Scientist: The target is a DUF4160 domain-containing protein from Bacteroidales: MGKLMLLLYFILSVFPADATENRRHIHVVRRGSKKSHRGDTVAKIWIEQNGEKKIEVAWSELNADEEAEVLKAIDEHWEELNKLIDQVFAGKKIQIKRIK

The starting nanobody, numbered sequentially along its chain, is: EVQLVESGGGLVQPGRSLTLSCAASGFTVSDYVMTWYRQAPGKQRELVAFILGRLPEYADSVKGRFTISRDNAKNSIYLQMNSLRPEDTALYYCAAEAIIFDENDDDYIYWGQGTQVTVSS

Backbone model:
């Protein structure tokens, strides 16, 4: 799992295996999870459609306040998030970035 | 071998202060996101504070009362807890997550065993 951004209660991440998918998405994981596999994902959020910015919940176990916090963070940091995803999909090591 | 050892817990009266310590071995604390968690009986574990680089962050319930810090020379982090309340009663855990992430690494969190803080009259 490629950990991209660190929120107070969540980690925004991608799986390198998803690099070939047609529609780019983010996996949301709660801080303090024991594992870094797909089973720890608590939300899946699409961040583009047809190459354009589009933030859309695929599925979510988050409550409304948590979901709003995550969606706001993705929206505010959308361009940097995509740069980090590009690096992970290119096989580069990245340092997790703290965001608010 | 990676080890995190918490200390400094105890029984204190409301309004008093405590300092928790977490001594790390087997890794360098400045290479990790260092976090304090707590868990009260019958409740889910919750994040209290973390430090990444020089920037601390706090849960809303502890902002202004708790301060996280790091001492790289002692390879340790601390939690200064002021104005303690009965609802701060919990087992407090230190945890570490790597700052630099390699796509080939398994995700990992190192956990301490915890130190008990009890705030009671």
């Amino acid at each position: 799992m490629g950990k991209l951004m660190l929120l107070l209660y969540f980690i925004l991440s991608v799986f390198p295996a998803d690099a070939t998918e047609n529609r780019r998405h983010i996996h949301v994981v709660r801080r303090g999870s024991k594992k870094s596999h797909r089973g720890d994902t608590v939300a899946k959020i699409w961040i583009e459609q047809n190459g354009e910015k589009k933030i859309e919940v695929a599925w979510s176990e988050l409550n409304a306040d948590e979901e709003a916090e995550v969606l706001k963070a993705i929206d505010e940091h959308w361009e940097e998030l995509n740069k980090l995803i590009d690096q992970v999909f290119a096989g580069k090591k990245i340092q997790i970035k703290r965001i608010k | 071998e990676v080890q995190l050892v918490e200390s400094g817990g105890g029984l204190v009266q409301p309004g008093r202060s405590l300092t928790l310590s977490c001594a790390a071995s087997g890794f360098t604390v400045s290479d990790y996101v260092m976090t304090w968690y707590r868990q009260a009986p019958g409740k889910q574990r919750e994040l209290v504070a973390f430090i990444l680089g020089r920037l601390p962050e706090y849960a809303d319930s502890v902002k202004g009362r708790f301060t996280i810090s790091r001492d790289n020379a002692k390879n340790s982090i601390y939690l200064q807890m002021n104005s303690l309340r009965p609802e701060d009663t919990a087992l407090y855990y230190c945890a570490a997550e790597a700052i630099i992430f390699d796509e080939n690494d398994d995700d990992y969190i190192y956990w301490g065993q915890g130190t008990q803080v009890t705030v009671s009259s």

Colleague: All structures and binding effects discussed here are predicted, not measured.

Scientist: In the model, do D102S and D106N in the binder's CDR3 tighten or loosen the complex?

Colleague: Neither; modelled binding is about the same, so the starting design remains the parent. S102 still rests against target K93 but gives up the salt bridge, which seems dispensable. Position 106 has no steady contact either way.

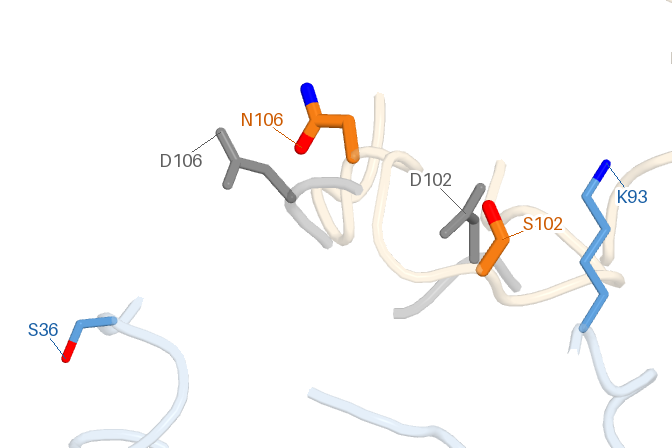
D102S and D106N with target S36 and K93, showing old side chains in gray, new ones in orange and target residues in blue. In every panel, a dashed line is a polar contact in that particular model; the text counts only contacts that most of the models share.

Scientist: Would a variant with I99E and I100A in CDR3 outcompete the parent?

Colleague: No, it is predicted to lose. Both isoleucines lie against target Q95, whereas E99 touches target I96 and A100 target K93. The loop also loses its backbone hydrogen bonds to target I94 and I96, which may explain the decline.

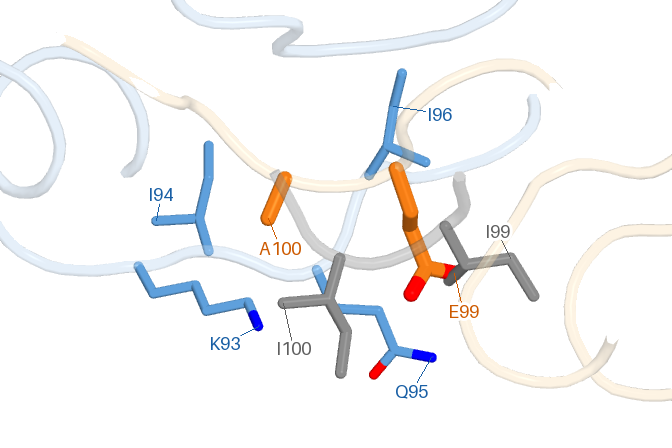
I99E and I100A with target K93, I94, Q95 and I96.

Scientist: What happens when the binder carries I100L and F101E?

Colleague: Predicted binding deteriorates. F101 covers target M1, G2 and K3 and bonds to the backbone of target I94; the charged glutamate keeps only the K3 contact. L100 merely grazes target I94 and Q95, so either mutation could contribute.

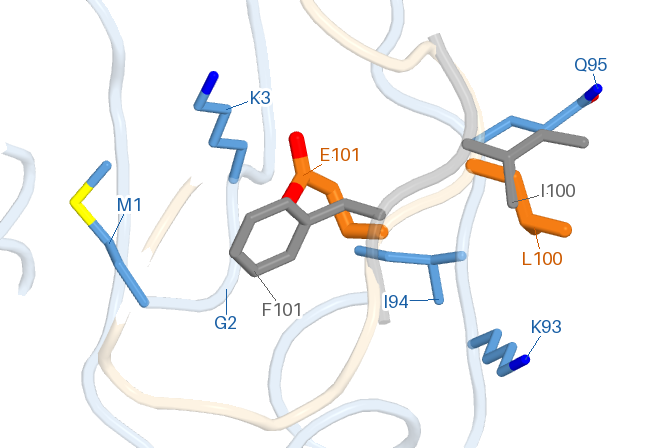
I100L and F101E with target M1 to K3 and K93 to Q95.

Scientist: Is the binder improved by T35Y in CDR1 with I100Q?

Colleague: It appears not; predicted binding worsens sharply. In the parent, T35 hydrogen-bonds to target R31 and I100 touches target Q95. Tyrosine may be too bulky here, but the variant has no reliable modelled placement to check that against.

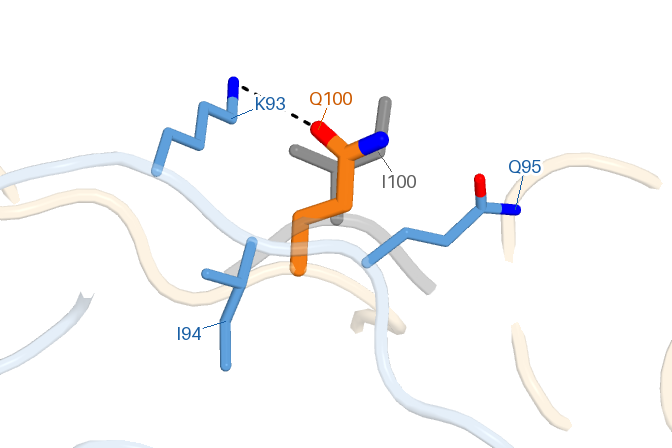
I100Q with target K93, I94 and Q95.

Scientist: Give me a call on E57Y in CDR2 with I100S: keep, cut, or indifferent?

Colleague: Cut; computed binding is far worse. Tyrosine cannot reproduce E57's salt bridges to target R98 and K100, and serine offers target Q95 less surface. That is inference, since this complex is also too uncertain to show contacts.

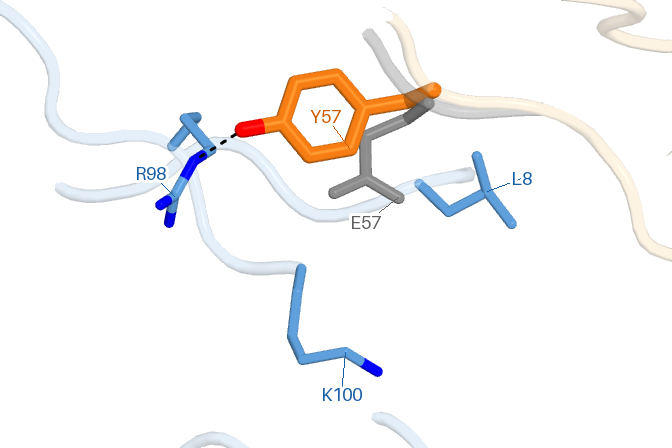
E57Y with target L8, R98 and K100.

Scientist: Do F101E and E103Y in CDR3 tighten or loosen the complex?

Colleague: Neither, in the model. E101 again keeps only target K3. However, where E103 hardly reaches the target, Y103 lies against its G2, V88, K92 and K93 and hydrogen-bonds to the K92 backbone, perhaps offsetting the loss.

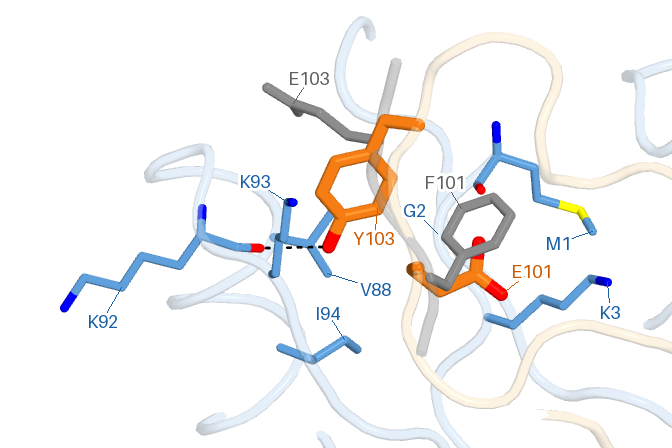
F101E and E103Y with target G2, K3, V88, K92 and K93.

Scientist: Would I99T with E103D outcompete the parent?

Colleague: Plausibly not; the predictions look evenly matched. The smaller T99 leaves target Q95 but preserves the backbone bond to target I96. D103 gains a hydrogen bond to the target's M1 backbone, while binder L52 loses contact with target R98.

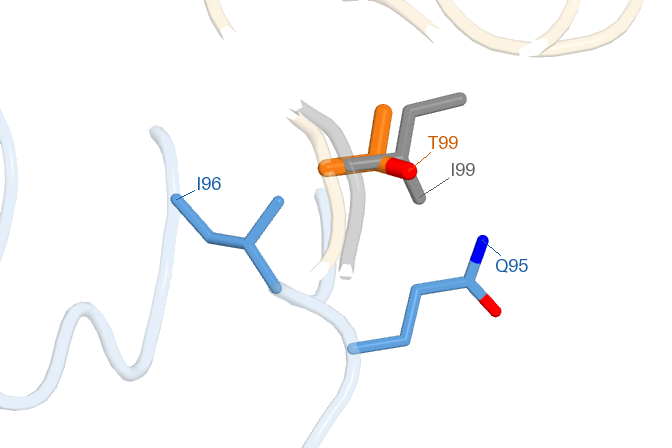
I99T with target Q95 and I96.

Scientist: What happens when I99T comes with G53D in CDR2?

Colleague: Predicted binding improves, and this becomes the parent. T99 behaves as before. Binder L52 gains a backbone hydrogen bond to target R98, though E57 stops packing against that arginine. Comparison with the previous variant points toward G53D, perhaps through its negative charge on binding a basic target, but position 53 makes no steady contact that would explain it.

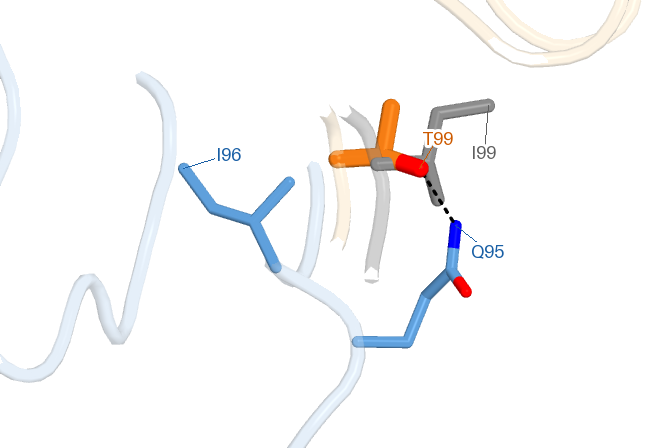
I99T with target Q95 and I96.

Scientist: Is this parent improved by A98S and I100R in CDR3?

Colleague: It appears not; modelled binding worsens. Position 98 goes from brushing target K3 to making a backbone hydrogen bond with it, but R100 loses the packing against target Q95. Arginine may also sit poorly among the target's lysines.

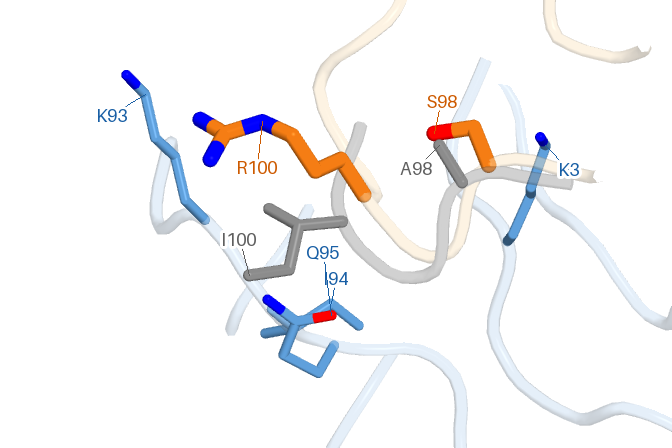
A98S and I100R with target K3, K93, I94 and Q95.

Scientist: Keep, cut, or indifferent on F50M in CDR2 with I109V in CDR3?

Colleague: Keep; predicted binding improves, so both mutations carry forward. M50 holds target L6 and L8 while releasing R98, and binder L47 regains target L8. V109 gives up isoleucine's contacts with target G32 and K34. Flexible methionine may fit the leucine patch better, though neither mutation is tested alone.

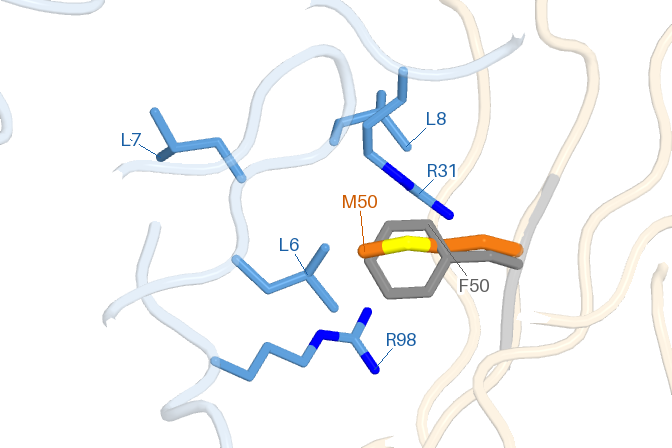
F50M with target L6, L7, L8, R31 and R98.

Scientist: Do T99I and E103I tighten or loosen the complex?

Colleague: They tighten the modelled complex, giving a new parent. Restoring I99 recovers the contact with target Q95. E103 has no steady partner, whereas I103 nestles against target V14, F15, P16, V88 and F89. The backbones of binder I103 and D105 also bond to target M1. Covering that hydrophobic patch with a nonpolar side chain plausibly helps, but the credit belongs to the pair.

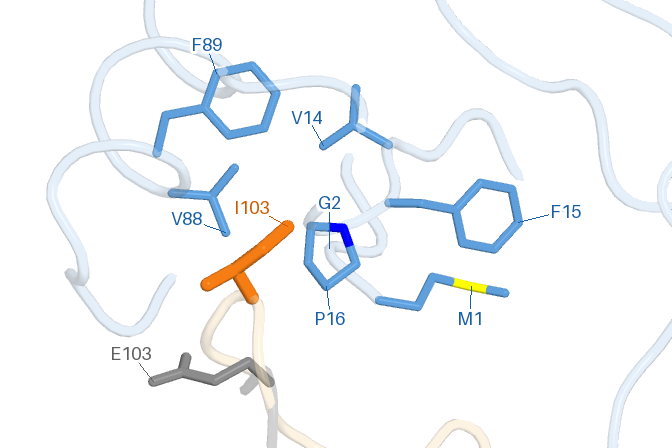
E103I with target M1, V14, F15, P16, V88 and F89.

Scientist: Would L55Q in CDR2 with D102Q outcompete that parent?

Colleague: Plausibly not; they are predicted to be about level, so the parent stays. Position 55 bonds to target R98 through its backbone, which glutamine preserves. Q102 trades the salt bridge with target K93 for a hydrogen bond to the target's G91 backbone, and binder D105 loses its bridge to K93 too.

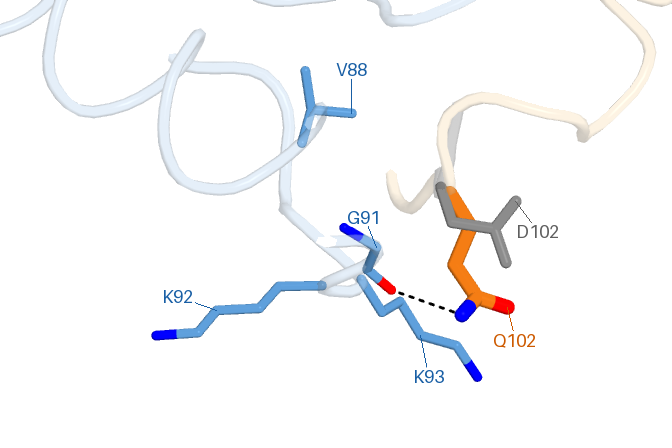
D102Q with target V88, G91, K92 and K93.

Scientist: What happens with V33I and T35H in CDR1?

Colleague: Predicted binding deteriorates badly. H35 keeps a hydrogen bond to target R31, but I33 only skims target L6, where valine sits firmly, and binder M50 loses target L8. The larger side chains may disturb a close fit.

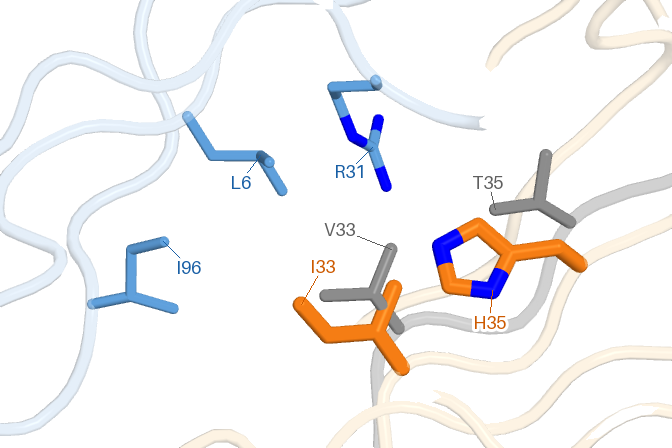
V33I and T35H with target L6, R31 and I96.

Scientist: Is the binder improved by V33F together with A59W in CDR2?

Colleague: It appears not; computed binding is much weaker. W59 packs against target L8 and Y9, which alanine scarcely reaches, but F33 swaps target L6 for I96. Binder L47 and M50 both lose target L8, and framework Y37 loses its bond to target G32. The added bulk seems to displace established contacts.

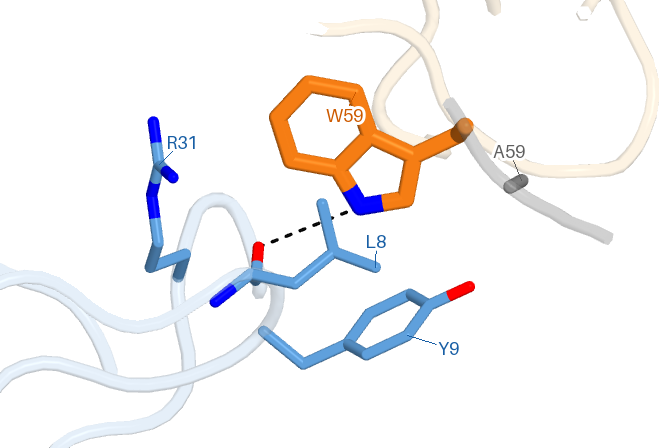
A59W with target L8, Y9 and R31.

Scientist: What is your call on I100P with Y108I in CDR3?

Colleague: Cut; predicted binding falls steeply. Packing fades between position 100 and target K93 and Q95, and between position 108 and target H37. The backbone bonds to target I94 and I96 both disappear, suggesting that proline's rigid ring distorts the loop.

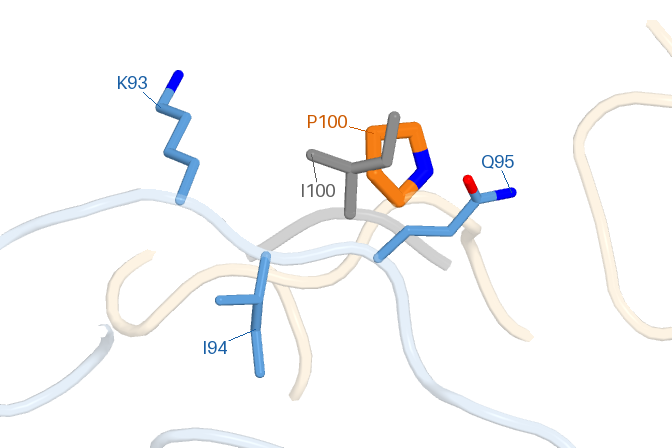
I100P with target K93, I94 and Q95.

Scientist: Do E57Y and Y108Q tighten or loosen the complex?

Colleague: They loosen it greatly in the model. Y57 touches target R98 without glutamate's salt bridge, and binder L52 and L55 lose their backbone bonds to that arginine. Q108 lets go of target H37. Both E57Y variants fare badly, suggesting the charge matters, although each carries a second mutation.

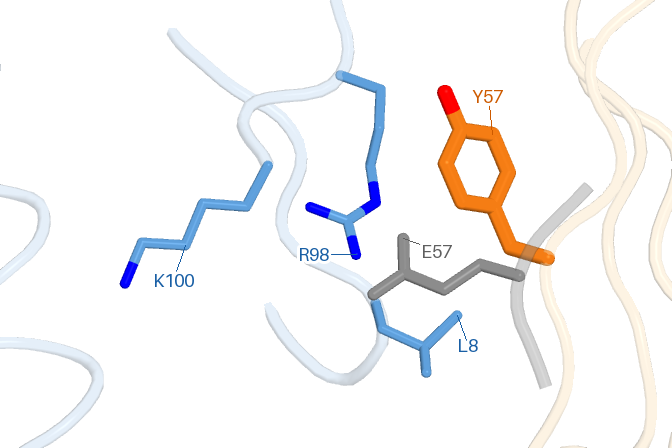
E57Y with target L8, R98 and K100.

Scientist: Which design is best overall?

Colleague: The parent carrying F50M, G53D, E103I and I109V, with I99 restored, is predicted to bind far better than the start: EVQLVESGGGLVQPGRSLTLSCAASGFTVSDYVMTWYRQAPGKQRELVAMILDRLPEYADSVKGRFTISRDNAKNSIYLQMNSLRPEDTALYYCAAEAIIFDINDDDYVYWGQGTQVTVSS

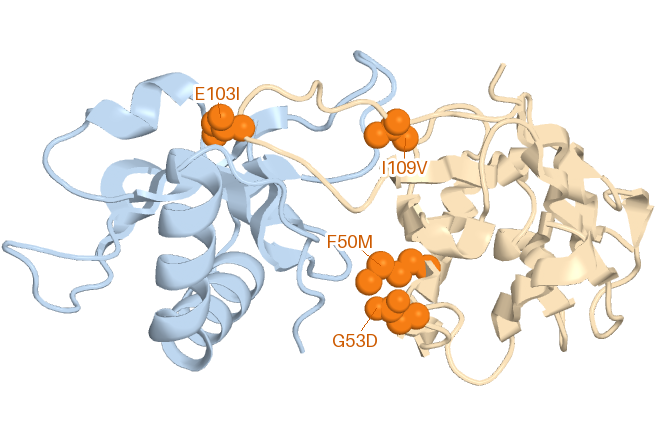
The final complex, with the target pale blue, the binder pale orange and side chains differing from the start as orange spheres.

Scientist: What does this target want from a binder?

Colleague: The predictions favor a CDR3 whose backbone at 99 and 101 pairs with target I96 and I94. They favor isoleucine at 100, since every variant replacing it fares worse, albeit always alongside another mutation. Nonpolar side chains suit two patches: binder I103 against target V14 to P16, V88 and F89, and binder V33, L47 and M50 across target L6, L8 and Y9.

Acidic side chains suit the target's basic ones, with binder E57 meeting target R98, E97 meeting target K3 and R31, and D107 meeting target K3. The charge at binder 102 looks optional. The predictions argue against enlarging binder 33 or 35, putting proline at 100, or giving up the acid at 57 or the aromatic ring at 108.